Q: A tryptophan sits in a loop of the target, beside a mostly hydrophobic stretch of strands. The target is an O-methyltransferase domain-containing protein from Streptomyces, possibly just one domain of it.

Its sequence is MLCRLLEQLADEDAVLALRENAAAVPEGGALMLVEQVEGADGIELDTEAALHHLRLKAAFGSGVRTEGDFERIAALAGLRVAARRDIGWDHRLWELAPAR

The starting design, an 81-residue minibinder, is PPGFEFAKEYRFTAKGRTFTLLIYRAKRPPKEFMLDIFDENGEVVVDGLNIPAEEPDEETFARIRRFAQNLMEAYLDMRAS

In silico complex, binder last:
Amino acid sequence: MLCRLLEQLADEDAVLALRENAAAVPEGGALMLVEQVEGADGIELDTEAALHHLRLKAAFGSGVRTEGDFERIAALAGLRVAARRDIGWDHRLWELAPAR
Amino acid sequence: PPGFEFAKEYRFTAKGRTFTLLIYRAKRPPKEFMLDIFDENGEVVVDGLNIPAEEPDEETFARIRRFAQNLMEAYLDMRAS
Repeated sequence: MLCRLLEQLADEDAVLALRENAAAVPEGGALMLVEQVEGADGIELDTEAALHHLRLKAAFGSGVRTEGDFERIAALAGLRVAARRDIGWDHRLWELAPAR
Repeated sequence: PPGFEFAKEYRFTAKGRTFTLLIYRAKRPPKEFMLDIFDENGEVVVDGLNIPAEEPDEETFARIRRFAQNLMEAYLDMRAS
């Protein structure tokens, strides 16, 4: 399970990291991620989450991503979102599988 | 873990399986929590999940425990499918 890795990477590097990690998954397996998602299910980011977003932007050129951003990055890595679950605190568990 | 100090430990069950949650707090800014979750065999399932900084009080620890519960329930559900 990869935890909050992509938020430390700009989009191009996030795509590369997903490709490399997906290549390490056994055939028939899935890549699982836990990531904070901007605007997940109706709750605006609180002050600490907004500061975290700004810190990531300044440090890495990344930030807290939207659901659409995650889907786009996964697709660019040759992956699809097979499942997702809201786990609270604006975090989501993502299951990524090879694109068909 | 370097730069973090132990704050709290919880044992909990999700989908009939037992897990151990360890909560750490950053010693220096940015003040964040870090979570490790181990299965009943002591094997790491979640390694170093950082949570946005909040006060280290019992209400916050309860929120973190509930978060860990939700995470393991979702993980087990997705693995079962």

How do they meet?

A: The binder's first helix lies across target W89, I87, L93 and M32, while its fourth strand runs past target M1, C3 and R4. All structures and outcomes here are computed, not measured, so real binding may differ.

Q: Each candidate changes the baseline, the best binder so far. Is P52E, in the fourth strand, beneficial, detrimental or neutral?

A: Predicted to be strongly beneficial. Proline only grazes target R4 and H91. Glutamate forms a salt bridge with R4, hydrogen-bonds to target H52 and rests against target E48. Pairing with the arginine's positive charge probably drives the gain. This becomes the baseline.

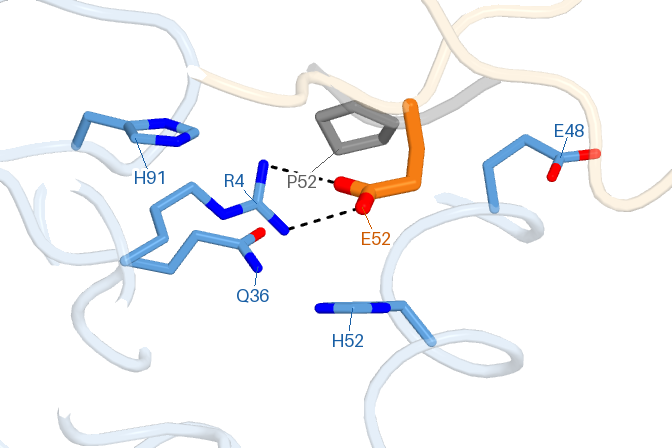
P52E near target R4, E48 and H52, with the old side chain gray, the new one orange and target residues blue. Throughout, dashed lines are the polar contacts of just the one model drawn; the text goes by what most predictions agree on, which may be fewer bonds.

Q: Is I51V in that strand, with Q69R in the helix, bad news for binding?

A: No, the predicted news is good, and both carry forward. The smaller valine keeps target W89 and gives up H91, while position 69 has no lasting target contact before or after. The contacts don't explain the gain, and neither change can be credited alone.

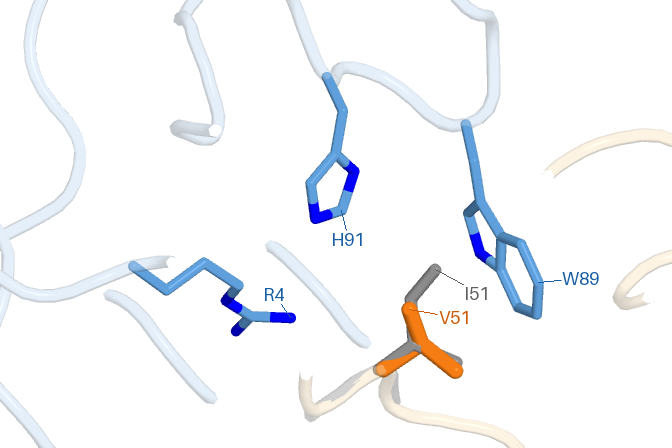
I51V near target R4, W89 and H91.

Q: Would R63V, in the helix, mature affinity?

A: No, it erodes predicted affinity, so R63 stays. Both side chains lie against target W89. Arginine's long, charged side chain may suit an aromatic ring better than short valine does, though the contacts show no difference.

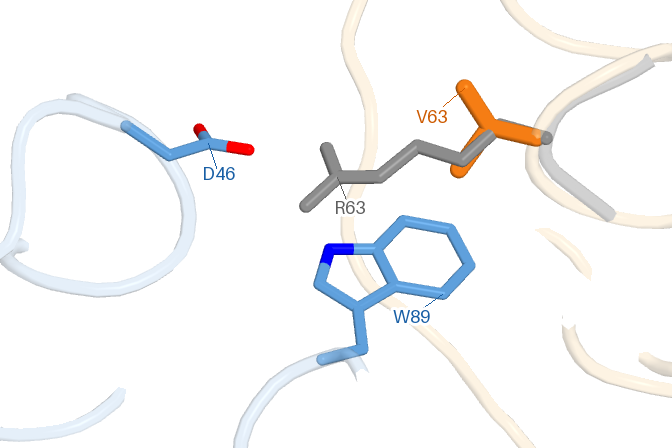
R63V near target D46 and W89.

Q: Which label fits P30A, in a binder loop?

A: Neutral in the prediction, so the baseline stands. Neither residue holds a steady target contact, although binder E52 slips away from target H52.

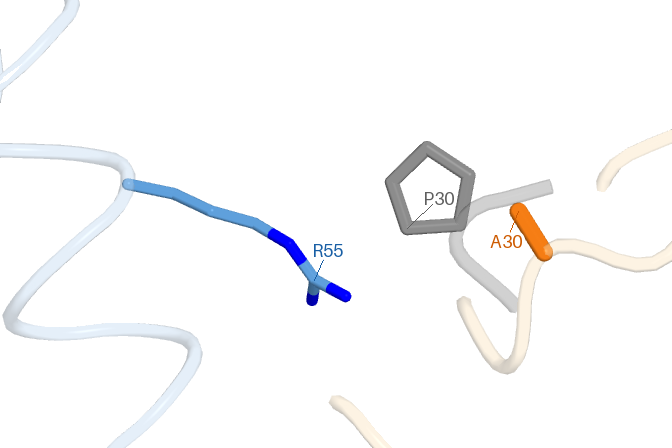
P30A near target R55.

Q: Is E52K with the helix change F67A bad news?

A: Yes, very bad for predicted binding, and no reliable pose emerges. Lysine replaces target R4's salt-bridge partner with a like charge. Alanine removes the ring lying on target I87, G88, W89 and H91. Either could be responsible, and both are dropped.

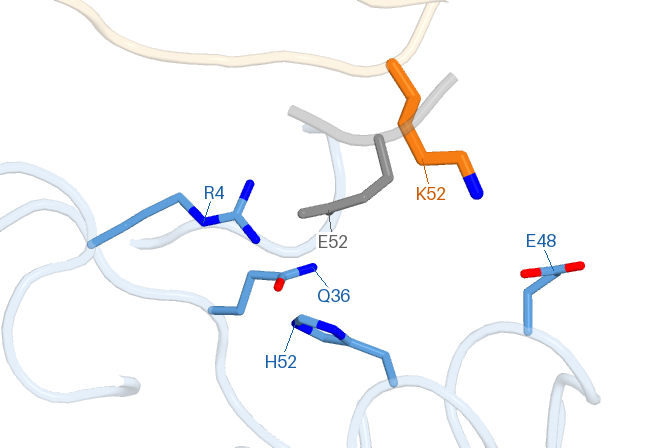
E52K near target R4, E48 and H52.

Q: Does E52L mature affinity?

A: No, modelled affinity falls sharply. Leucine still touches target H52 but cannot pair with R4, and binder N70 loses its hydrogen bond to the backbone of target I87. Packing alone apparently cannot replace the charge, so E52 stays.

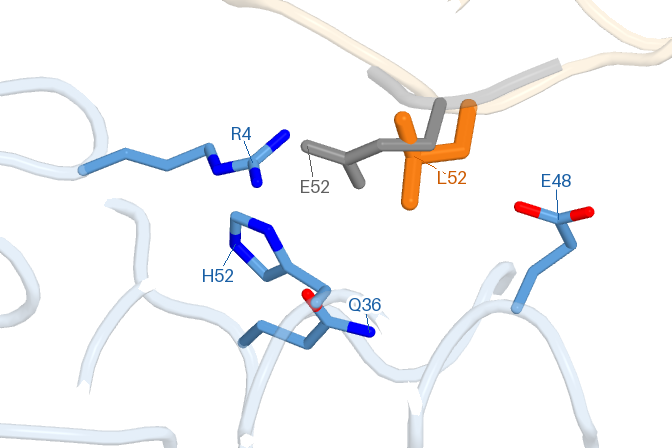
E52L near target R4, E48 and H52.

Q: How would you label A74G, in the helix?

A: Neutral, as computed, and it isn't kept. Alanine rests on target R85 and L93, which glycine hardly reaches. Small contacts appear elsewhere, and the methyl group seems to contribute little.

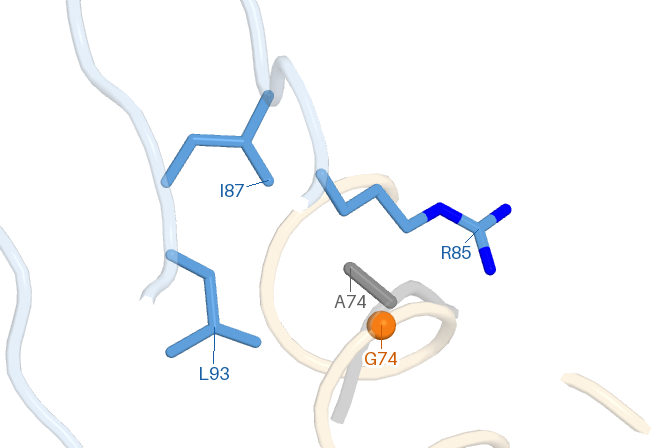
A74G near target R85, I87 and L93.

Q: Is the strand change L49M, together with F67L, bad news?

A: Neither good nor bad in the prediction, so the baseline holds. Methionine keeps target C3 and V34 and trades R4 for H91. Leucine at 67 loses target G88 but keeps I87, W89 and H91. Both remain hydrophobic, which may be enough.

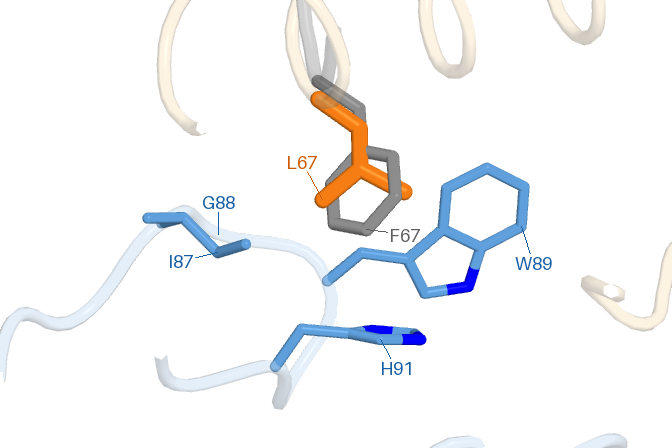
F67L near target I87, G88, W89 and H91.

Q: Would E52I with N70Y, in the helix, mature affinity?

A: No, predicted affinity erodes badly, and neither is kept. Isoleucine touches target E48 and H52 but forfeits the R4 salt bridge. Tyrosine merely brushes target I87, losing asparagine's hydrogen bond to its backbone. The result resembles E52L, so tyrosine's share is unclear.

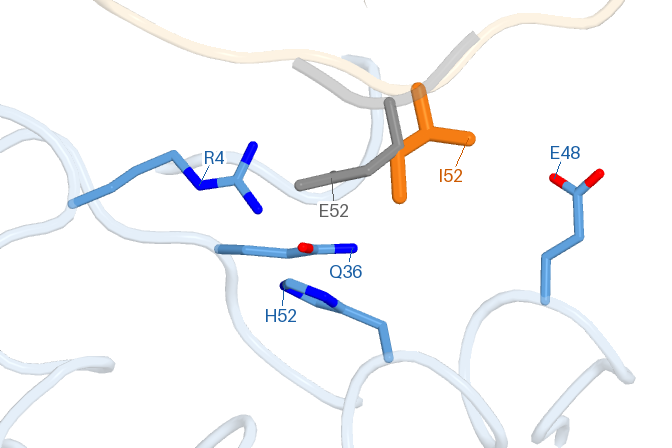
E52I near target R4, E48 and H52.

Q: Is M78F, late in the helix, beneficial, detrimental or neutral?

A: Predicted to be beneficial, and it joins the baseline. Phenylalanine keeps methionine's contacts with target M32, A83, R84, R85 and L93 and also reaches E95, while binder L71 picks up target M1. A broad, rigid ring probably covers this patch more fully.

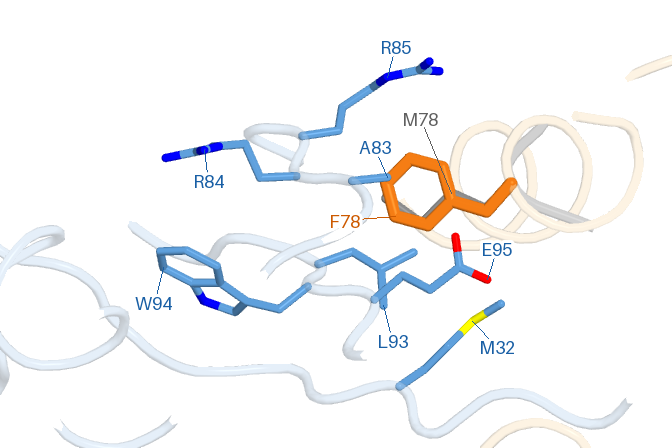
M78F near target M32, A83, R85, L93 and E95.

Q: Is E54N, in the loop after the fourth strand, bad news?

A: Neither good nor bad, as modelled. Glutamate skims target E48 and uncharged asparagine settles against it, but the closer contact brings no evident gain. E54 stays.

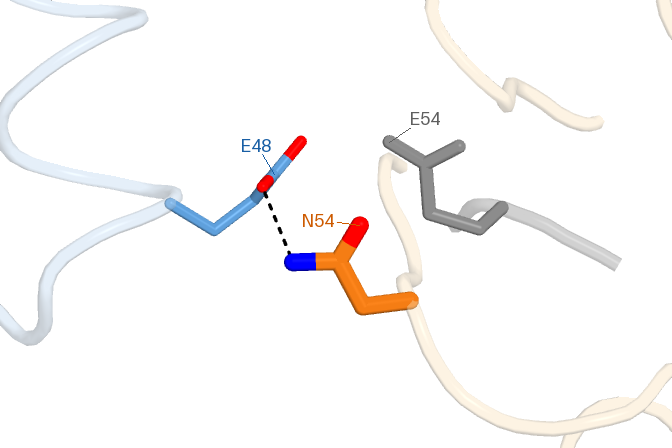
E54N near target E48.

Q: Does L71S, in the helix, count as affinity-maturing?

A: No, it lowers expected affinity and is dropped. Leucine nestles among target M1, V34, I87 and L93. Serine only grazes the last two, and binder N70's hydrogen bond disappears. A small polar residue likely leaves this hydrophobic surface underfilled.

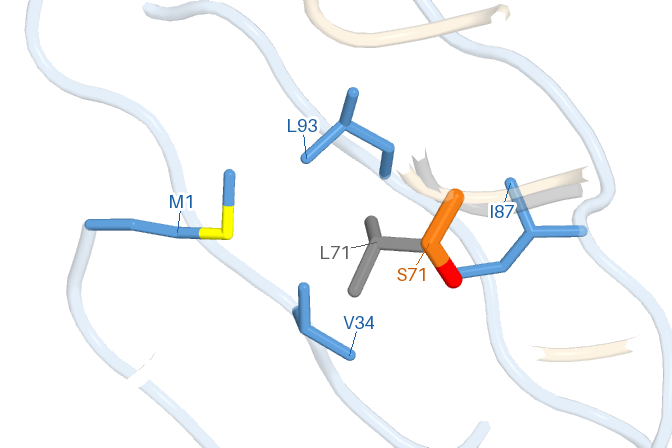
L71S near target M1, V34, I87 and L93.

Q: What label goes on M34I, in the binder's third strand, with N50L in its fourth?

A: Detrimental in the prediction, so both are dropped. Position 34 has no steady target contact either way, and position 50 keeps its backbone hydrogen bond to target R4. The contacts don't reveal the cause or which change is responsible.

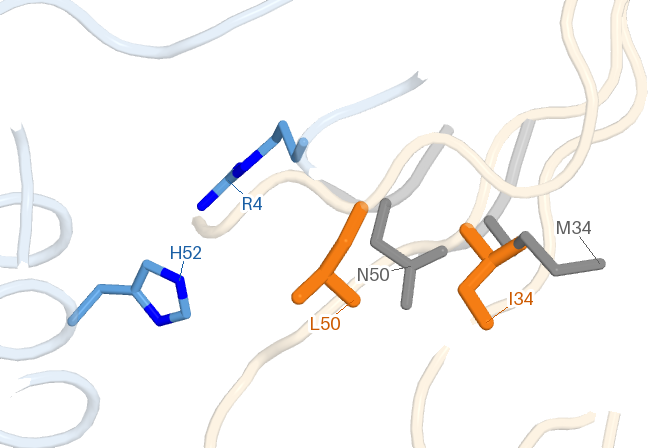
N50L and M34I, with target R4 and H52.

Q: Is E52K with the helix change E73Q bad news?

A: Yes, the predicted loss is large, and the baseline stands. Lysine gives up target R4 and H52 and sits near the like charge of target R55. Position 73 only skims target R85 either way, while binder N70's hydrogen bond and A74's contact with target L93 vanish. Charge reversal is the likelier cause, though it isn't isolated.

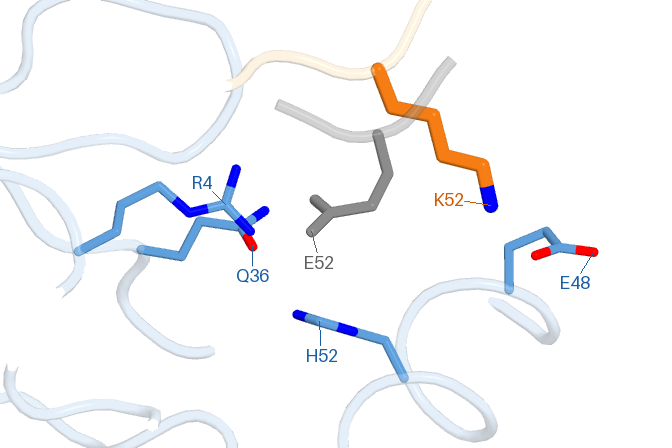
E52K near target R4, E48 and H52.

Q: Would T60V, in the helix, mature affinity?

A: No, computed affinity stays flat, and T60 remains. Threonine has no lasting target contact, and valine just brushes target W89, probably too lightly to matter.

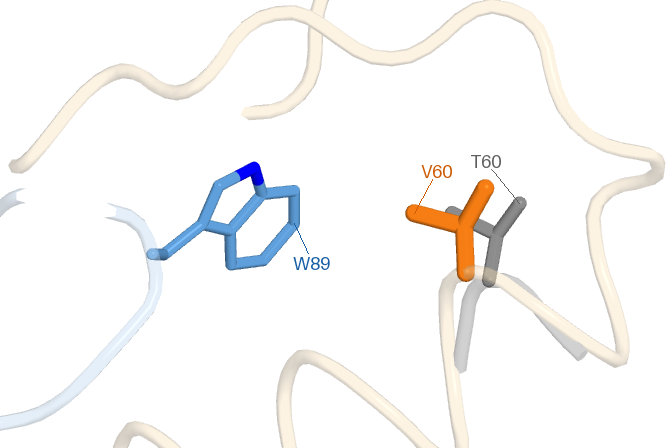
T60V near target W89.

Q: How would you label E52Q with D77Q, in the helix?

A: Predicted to be detrimental, so neither is kept. The salt bridges from binder E52 to target R4 and binder D77 to target R85 both become hydrogen bonds. Neutral amides probably hold arginines less firmly, though the two effects can't be separated. The loss is smaller than with leucine at 52, perhaps because glutamine still engages R4.

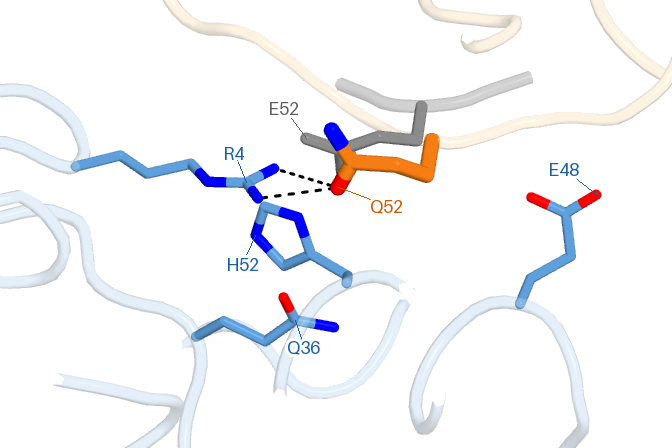
E52Q near target R4, E48 and H52.

Q: Is V45Q, in the fourth strand, bad news?

A: Neither good nor bad in the prediction, and V45 stays. Both residues only graze target M1, suggesting a position at the interface's edge.

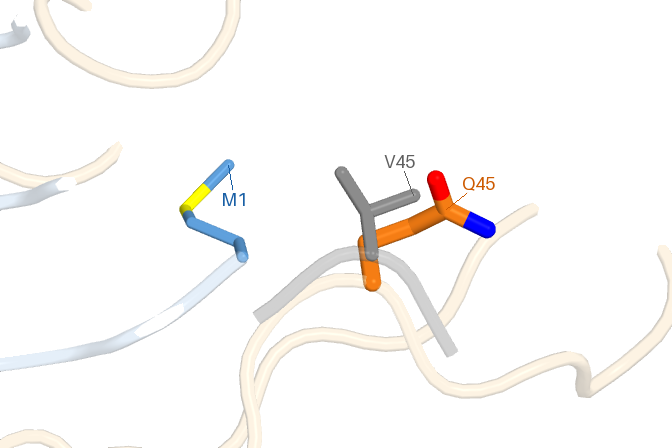
V45Q near target M1.

Q: Does F78A mature affinity?

A: No, it erodes modelled affinity and is dropped. Of the patch under the ring, alanine retains only target M32, and binder L71 loses target M1 and V34. Side-chain bulk here seems to seat the neighbouring helix turns too.

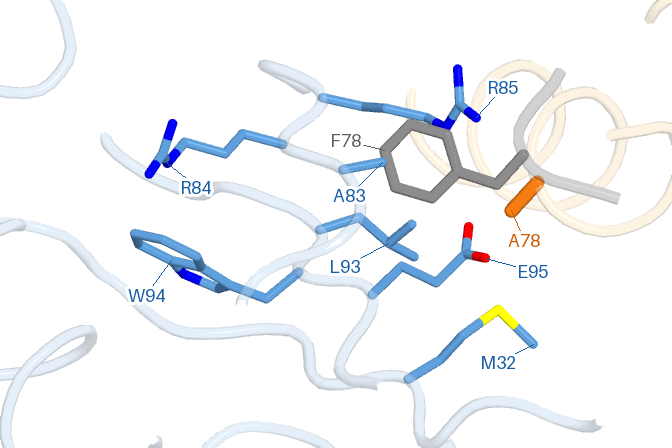
F78A near target M32, A83, R85, L93 and E95.

Q: Is F67L alone beneficial, detrimental or neutral?

A: Neutral, as predicted, so F67 stays. Leucine keeps target I87 and H91 while losing G88 and W89. An aromatic ring appears optional here.

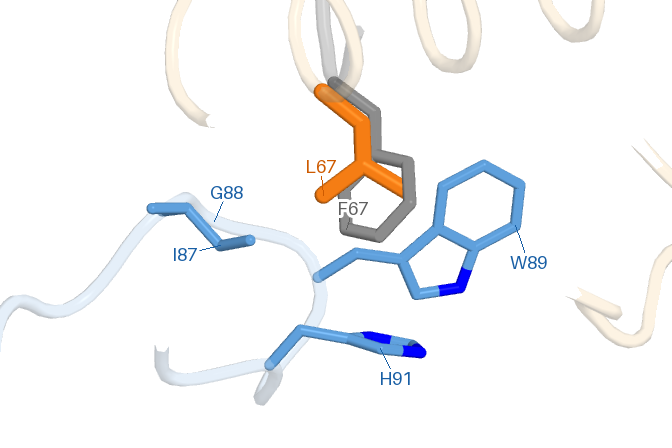
F67L near target I87, G88, W89 and H91.

Q: Which design is best overall?

A: The one carrying I51V, P52E, Q69R and M78F. It has a confidently modelled interface and is predicted to bind far better than the start.

Its sequence is PPGFEFAKEYRFTAKGRTFTLLIYRAKRPPKEFMLDIFDENGEVVVDGLNVEAEEPDEETFARIRRFARNLMEAYLDFRAS

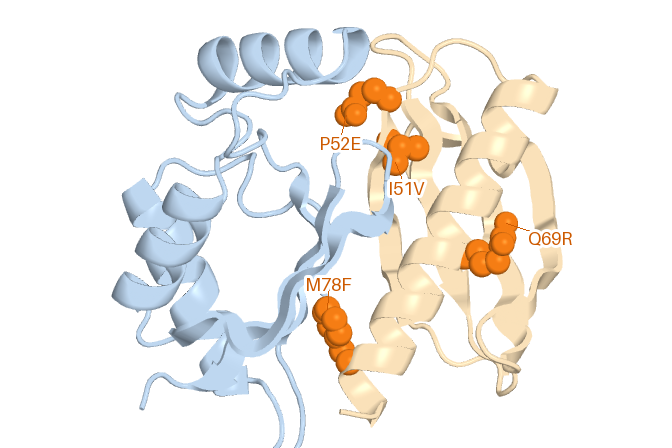
The final complex, with the target pale blue, the binder pale orange and side chains that differ from the start as orange spheres.

Q: What does this target want from a binder?

A: Above all, the predictions favor glutamate at binder position 52, paired with target R4 despite the like charge of target E7 nearby. Every candidate replacing it fares worse, especially those with a hydrophobic or positive residue there.

They also favor substantial hydrophobic side chains along the helix: phenylalanine at 78 over target M32 and L93, leucine at 71 against target V34 and I87, and phenylalanine or leucine at 67. Arginine is preferred to valine at 63, beside target W89. Binder D77's salt bridge to target R85 and N70's hydrogen bond to target I87 may help, though neither is changed alone.

The substitutions at binder positions 30, 45, 54, 60 and 74 make little predicted difference. The main things to avoid are losing the negative charge at 52 and putting small side chains at 71 or 78.